The starting design is a 115-residue nanobody that sits along a strand of the universal stress protein UspA from Xanthomonadales and reaches across to a neighbouring helix. All structures and binding effects described here are computed, and none has been measured.

Target sequence: MKVLIAVDGSAYANRAVRYVLQHMTRFGRKPELAMVFVDVPLPPHIARALGSSNVDRYYQRNAAKAFRAPLAAAKKAGVAIEPVTMVGSPGQAIAQLAQRGRYDLVVMGSHGHGALRGLLLGSVTTKVLAQSRVPVLIVR

Starting nanobody: QLQLVESGGGLVQAGGSMRLSCAASRNIVGNTMGWHRQAPGKQRELVAKIAEDYEKYADSVKGRFTISRDNTKNTVYLQMNSLKVEDTAVYYCAAWWFANAELYWGQGTQVTVSS

In silico complex, binder last:
């Protein structure tokens, strides 16, 4: 089974990663794990002012922050998770990656970074559910 | 935009070794880089890929091939040891580039293993 975990540095995303790591046998005999962080594009005028080198560093720093806790958890569990970074619309990018990468399952938290706690589901999670042809497991 | 340039291919005898290089035109940190190959009459297949703290190899090359990278040179390497005739293929460098969620390919380099 090939599993894609959406991460964004939030406690919700970190719980989703821990759930997969703690229940590995529920995802097949030898699950292949990846995690994806999707960053929002910098406005074009800011990207031009920064230049490609600084833009690359900006996205790399944001991805490193989002991956820090998941990578630490994976290392402690002795499990490899492929880190994948994307830039775009998070819901659309996750759904596209899951299909194009031939993933069998998407795992994500109910909410993301900066989420409004009164909502049942965050905006990224809602959009993935609307667009994904791949099954989605929501970890609360 | 992103350019990948392979080098190091050529003719080698079975049992020999060869190292492929792939130079990227932009910073490769935070991206998954890899090597694929296509033998005559076959589909392109993954050989190896590398990301931060992550490597994966095709079963057919495990123990014989090693992927590595030098982030300061924006270069990915494929060390191929104990080469077999069935390793003969065009080898392509690939990148999953975070800016637009697409695979980028180099032009390919021919590796020919003679018996």
């Amino acid at each position: 089974m090939k599993v894609l975990i959406a991460v964004d540095g939030s406690a919700y995303a970190n719980r989703a990663v821990r759930y997969v790591l703690q229940h590995m046998t529920r995802f097949g005999r030898k699950p292949e794990l990846a995690m994806v962080f999707v960053d929002v594009p910098l406005p074009p005028h800011i990207a031009r002012a920064l230049g490609s080198s600084n833009v690359d560093r900006y996205y790399q720093r944001n991805a490193a922050k989002a991956f820090r806790a998941p990578l630490a958890a994976a290392k402690k569990a002795g499990v490899a998770i492929e880190p994948v970074t994307m830039v775009g619309s998070p819901g659309q990018a996750i759904a596209q990656l899951a299909q194009r990468g031939r993933y069998d399952l998407v795992v994500m938290g109910s909410h993301g970074h900066g989420a409004l706690r009164g909502l049942l589901l965050g905006s990224v999670t809602t959009k993935v559910l609307a667009q994904s042809r791949v099954p989605v497991l929501i970890v609360r | 935009q992103l350019q990948l340039v392979e080098s190091g291919g050529g003719l080698v005898q079975a049992g020999g070794s060869m190292r492929l290089s792939c130079a990227a035109s932009r910073n490769i940190v935070g991206n998954t880089m890899g090597w694929h190959r296509q033998a005559p009459g076959k589909q392109r297949e993954l050989v190896a890929k590398i990301a931060e703290d992550y490597e994966k190899y095709a079963d057919s090359v495990k123990g014989r091939f090693t992927i590595s990278r030098d982030n300061t040179k924006n270069t990915v390497y494929l060390q191929m040891n104990s080469l077999k005739v069935e390793d003969t293929a065009v080898y392509y460098c690939a990148a999953w580039w975070f800016a637009n969620a697409e695979l980028y390919w180099g032009q390919g380099t021919q590796v020919t293993v003679s018996s």

Numbering is sequential along each chain, with no antibody scheme. In CDR1, R26 forms a salt bridge with target D56 on the helix, while V29 and G30 make backbone hydrogen bonds to target Q60 and T85. In CDR2, K49 and K56 pair with target E82 and E32, A51 rests on target P83, and Y54 covers target A80 through P83. In CDR3, W96 lies against target V84, M86 and L97, and A101 touches target M86. Binder F98 contacts target Y59, T85 and V87, and shares a backbone hydrogen bond with that valine.

Each candidate is built from the best design so far, called the reference, and compared with it. All mutations are in the binder.

Y54F, compared with the starting design, produces much tighter predicted binding. Without its hydroxyl, the ring still covers target A80, I81 and E82 but leaves P83. Elsewhere, binder N27 gains a backbone hydrogen bond to target Q60, binder E52 reaches target L71, and binder W96 trades its contact with target L97 for a hydrogen bond to the target T85 backbone. A less polar ring may be easier to bury here, though the gain could also come from those wider adjustments. This candidate becomes the reference.

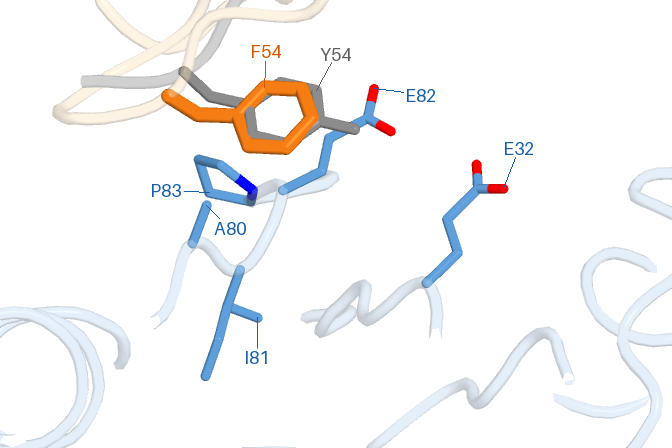
Y54F, with the old side chain in gray, the new one in orange, and target E32 and A80 through P83 in blue. Each close-up shows one of several predicted models, with close polar atoms joined by dashes; some don't hold up in repeat predictions, and the text doesn't count them.

Once T32P, F98Y and A99L are made, the modelled interaction is strengthened. P32 gives up threonine's hydrogen bonds to target E82 and the P83 backbone, and rests against target E82 and V84. Y98 keeps the backbone bond to target V87 and adds a hydrogen bond to target D56. L99 fits against target Y59 and V87, where alanine only grazed the valine. Binder N27 and V29 lose their backbone bonds to target Q60, but the new contacts seem to outweigh that. The three mutations share the credit and are all carried forward.

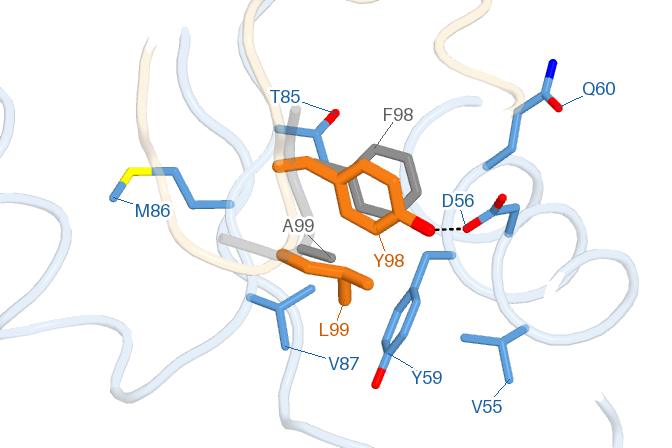
F98Y and A99L beside target D56, Y59, T85 and V87.

The R26S, P32D, D53A candidate is predicted to reduce affinity sharply. It cannot be placed reliably on the target, so any explanation rests on the old contacts. Serine cannot replace the salt bridge from R26 to target D56, and D32 would put a negative charge beside target E82. Binder D53 only brushes target L71 and A80, making it a less obvious suspect. The reference stays.

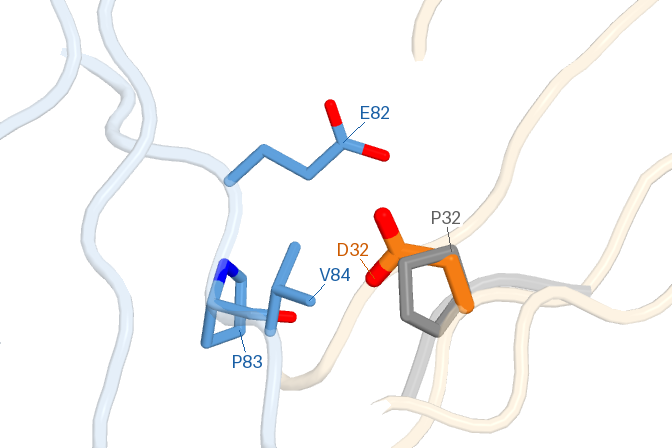
P32D laid onto the reference pose, near target E82, P83 and V84.

After G30D, P32Q and W96F, the interface is expected to be far less stable, and no dependable binding geometry emerges. Phenylalanine lacks the indole NH with which W96 can bond to the target T85 backbone. Glutamine replaces a compact ring lying on target E82 and V84, and D30 adds a charge where glycine skims target P83. Any of these could contribute, and none is kept.

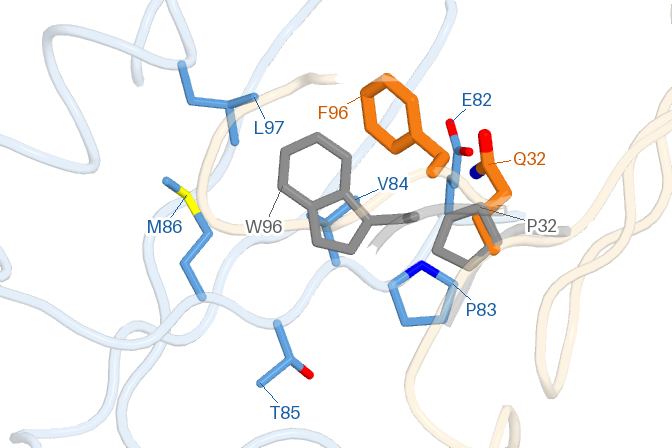
W96F and P32Q laid onto the reference pose, with target E82 through M86 and L97.

When R26E, E52Y and L99M are introduced, predicted binding is greatly weakened. E26 loses arginine's hold on target S52 and D56, as one might expect from reversing a charge next to an aspartate. M99 only grazes target V87, where leucine engages both it and target Y59. Y52 moves from target L71 to F67 and P83 and hydrogen-bonds to target T85, and binder E102 gains a salt bridge with target R100. These additions do not rescue the candidate, which is dropped.

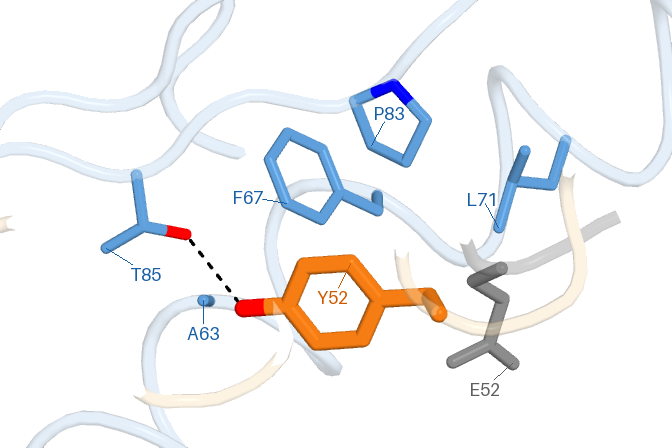
E52Y among target F67, L71, P83 and T85.

For N31P, P32T and A101G, the computed effect on affinity is strongly detrimental. N31 lies against target T85 and hydrogen-bonds to its backbone, whereas proline has no donor and hardly reaches it. T32 exchanges packing on target E82 and V84 for a bond to the target P83 backbone. G101 leaves target M86 but keeps its backbone bond to target R100. A poorer fit of CDR1 along the strand is a reasonable reading, and the reference is unchanged.

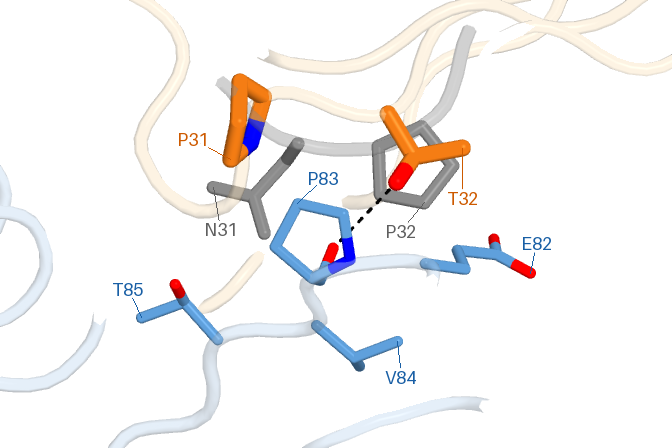
P32T and N31P alongside target E82 through T85.

V29F, E52L and Y98F, compared with the reference, produce much looser predicted binding. F29 touches target Q60 just as valine does, so its extra bulk finds no new partner. L52 shifts from target L71 to P83, and F98 loses the hydrogen bond to target D56. Binder R26 and A101 also slip off target S52 and M86, respectively. The causes cannot be separated in this candidate, and it is set aside.

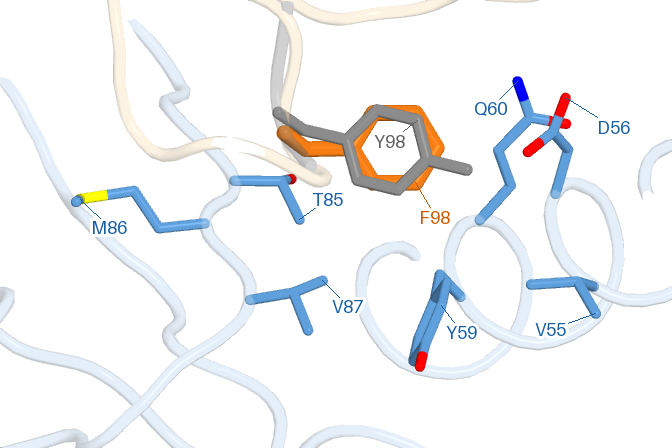
Y98F with target D56, Y59, Q60, T85 and V87.

Once P32T, E52V and F54Y are made, the modelled interaction is severely undermined, with no trustworthy placement of the binder. Two mutations restore starting residues, taking away the proline on target E82 and V84 and returning the hydroxyl to the ring over target A80 and I81. Undoing those changes probably matters, though valine also replaces a glutamate that touches target L71. The reference stands.

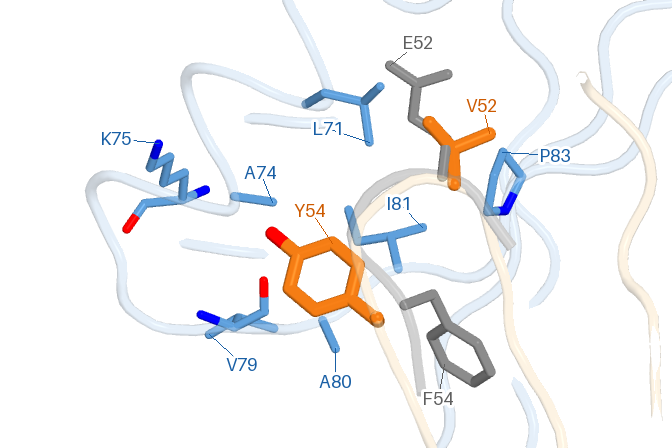
F54Y and E52V laid onto the reference pose, near target L71, A80, I81 and P83.

E52L on its own is predicted to be roughly affinity-neutral. Leucine contacts target P83 in place of L71, and binder A101 loses its backbone bond to target R100. The mutation is not kept, but it suggests that the earlier loss with V29F and Y98F comes from those partners or from the combination.

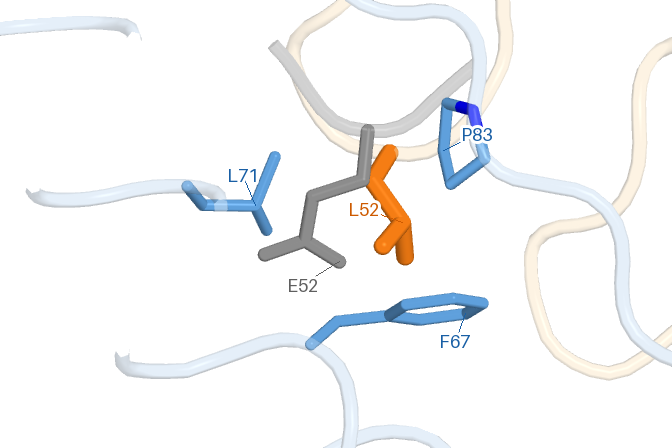
E52L beside target F67, L71 and P83.

After P32L, W96R and Y98F, the interface is expected to be much less stable. R96 stays on target V84 and forms a salt bridge with target E82, but loses tryptophan's bond to the target T85 backbone, and binder N31 loses its bond there too. L32 touches only target E82, and F98 no longer hydrogen-bonds to target D56 or V87. A new charge pair apparently cannot make up for loosening the strand contacts, so the candidate is discarded.

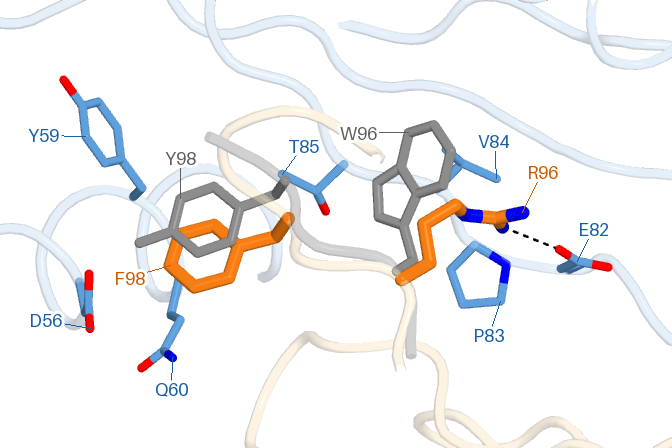
Y98F and W96R with target D56, Y59, E82, V84 and T85.

When E52D, W96P and Y98F are introduced, predicted binding is heavily weakened, and the bound arrangement is uncertain. Proline cannot supply tryptophan's broad surface against target V84 or its bond to target T85, and it may distort CDR3. F98 lacks the hydroxyl for target D56, while D52 shortens the side chain that reaches target L71. None is carried forward.

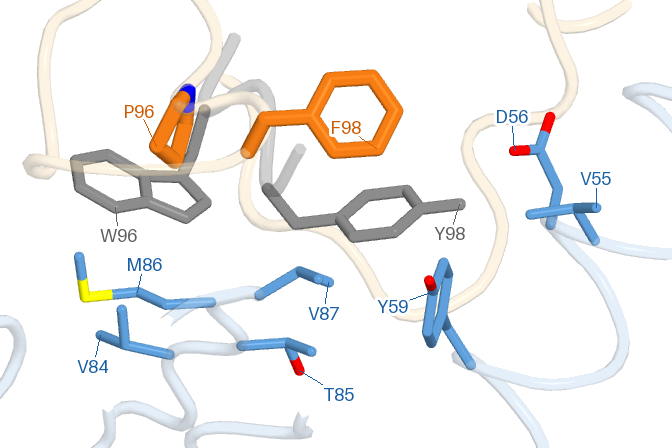
Y98F and W96P with target D56, Y59 and V84 through V87.

For R26N, N27G and N31D, the computed effect on affinity is again strongly detrimental, and no reliable complex is obtained. In the reference, R26 pairs with target D56, N27 bonds to target Q60, and N31 bonds to the target T85 backbone. The mutations respectively remove a positive charge, a side chain and an amide donor, which plausibly strips CDR1 of its polar grip. The reference is retained.

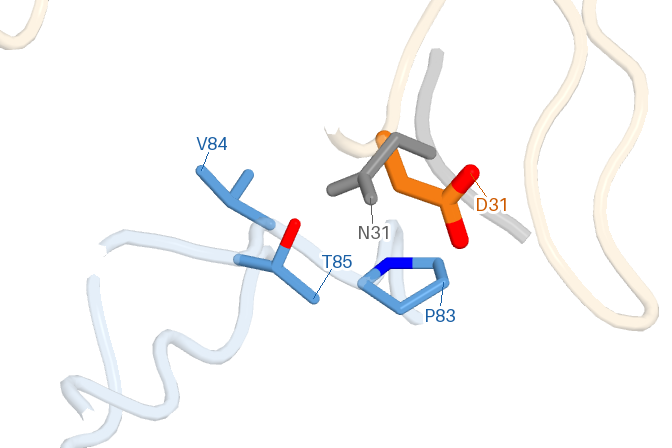
N31D next to target P83, V84 and T85.

R26Y, F54H and A101E, set against the reference, produce far looser predicted binding. With no credible pose to inspect, the reasons are inferred. Tyrosine cannot form the salt bridge to target D56, histidine puts a more polar ring on target A80 and I81, and glutamate brings a charge to where alanine touches target M86. This candidate is dropped.

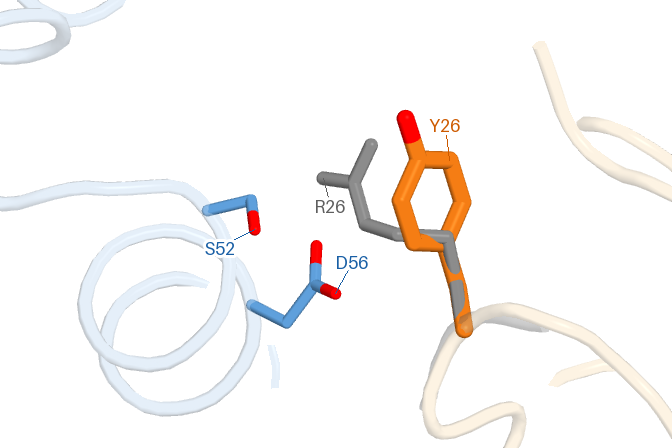
R26Y laid onto the reference pose, beside target S52 and D56.

Once I28V, V29I and A101G are made, the modelled interaction is strengthened. Where V29 touches only target Q60, the slightly longer I29 reaches target D56, Y59, Q60 and T85, spanning helix and strand. Binder position 28 has no steady contact before or after. G101 keeps the backbone bond to target R100 while leaving target M86, and binder E52 eases off target L71. Better filling by I29 is the likeliest explanation, although it is not tested alone. All three enter the new reference.

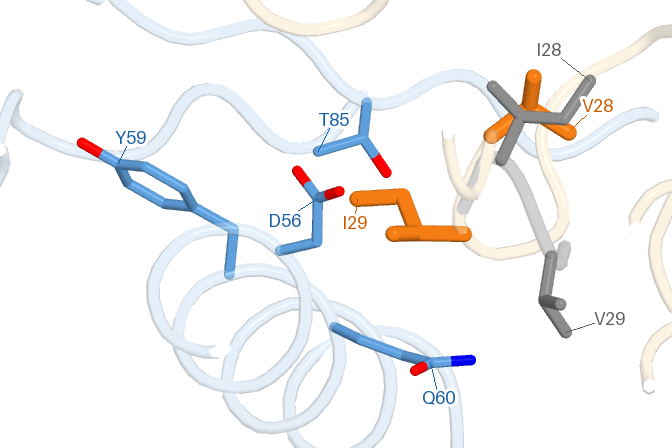
V29I and I28V with target D56, Y59, Q60 and T85.

The P32T, E52L, Y98F candidate is predicted to reduce affinity sharply. T32 only skims target E82 and P83, losing proline's packing, and F98 gives up the bond to target D56. Binder I29 also withdraws from target D56 and Y59. L52 settles on target F67 and P83, more contact than glutamate makes, but this seems a poor exchange for the looser CDR1. The reference stays.

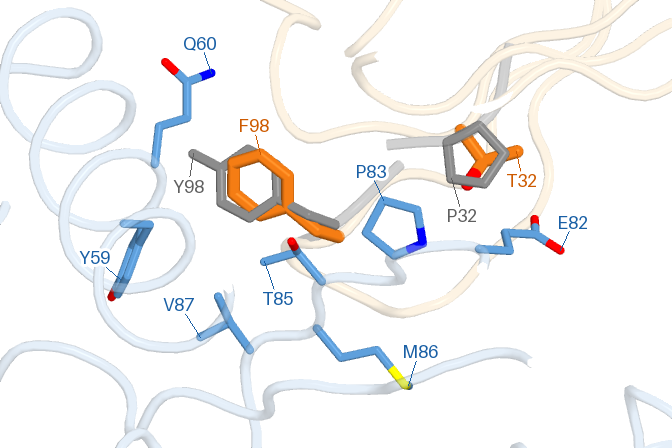
Y98F and P32T with target Y59, Q60, E82, P83, T85 and V87.

After N27H, F54D and Y98L, the interface is expected to be far less stable, and the binder finds no convincing position. Aspartate replaces a ring lying on target A80, I81 and E82, and may be repelled by that glutamate. Leucine has neither the flat ring nor the hydroxyl that Y98 offers target Y59 and D56, and histidine may not reproduce the N27 bond to target Q60. None is kept.

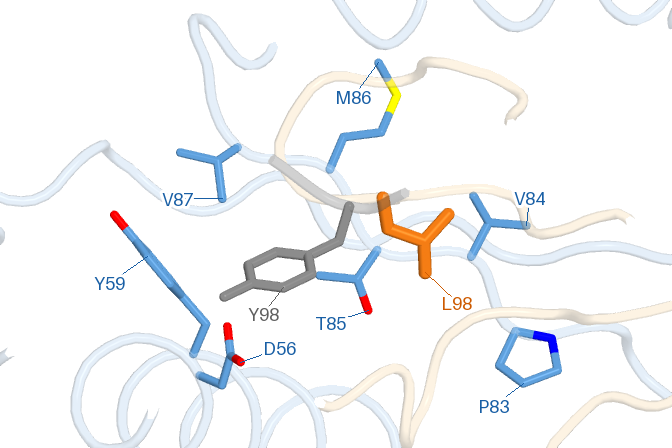
Y98L laid onto the reference pose, near target D56, Y59, T85 and V87.

When Y98F alone is introduced, predicted binding is weakened. The ring still contacts target D56, Y59, T85 and V87, and the backbone bond to target V87 survives. Only the hydrogen bond to target D56 disappears, which is good evidence that the hydroxyl contributes. The same substitution helps at binder position 54, where tyrosine shows no hydrogen bond to the target, so a hydroxyl's value seems to depend on having a partner. Y98 stays.

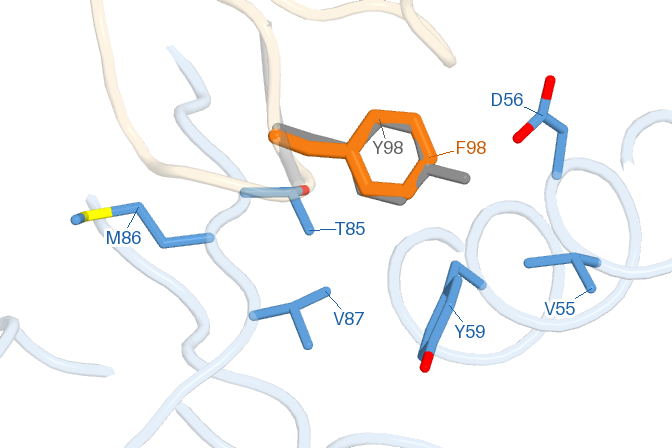
Y98F beside target V55, D56, Y59 and T85 through V87.

The best design overall carries I28V, V29I, T32P, Y54F, F98Y, A99L and A101G. It is predicted to bind far better than the start, with a confidently modelled interface.

Final nanobody: QLQLVESGGGLVQAGGSMRLSCAASRNVIGNPMGWHRQAPGKQRELVAKIAEDFEKYADSVKGRFTISRDNTKNTVYLQMNSLKVEDTAVYYCAAWWYLNGELYWGQGTQVTVSS

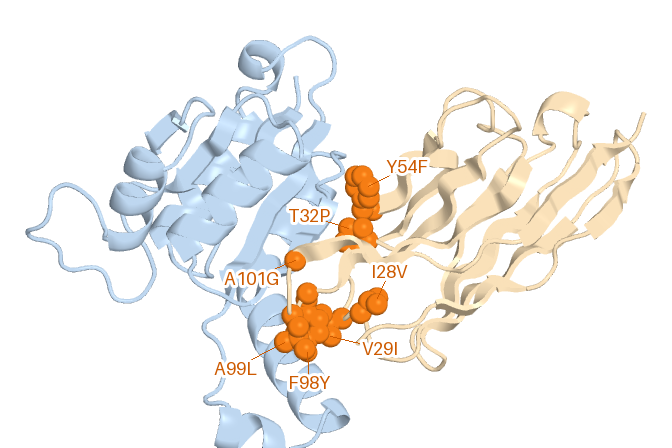
The final complex, with the target in pale blue, the binder in pale orange, and side chains that differ from the start as orange spheres.

The predictions favor a binder that holds both the target strand from E82 to V87 and the target helix face bearing D56, Y59 and Q60. Along the strand, that means a compact P32, plus N31 and W96 to hydrogen-bond to the target T85 backbone, with the tryptophan also covering target V84, M86 and L97. Between strand and helix, they favor aliphatic I29 and L99 and a tyrosine at binder position 98 that bonds to target D56. Binder position 54 does best as a plain aromatic ring. Around these, binder R26, K49 and K56 supply positive charges for target D56, E82 and E32, though the lysines are never varied, and N27 offers an amide to target Q60.

Binder position 52 tolerates leucine, and position 101 works as alanine or glycine. The clearest things to avoid are removing the hydroxyl from Y98 and adding one to F54. On the less direct evidence of combined mutations, the predictions also disfavor replacing R26, N31, P32 or W96, or placing acidic side chains near target D56 and E82.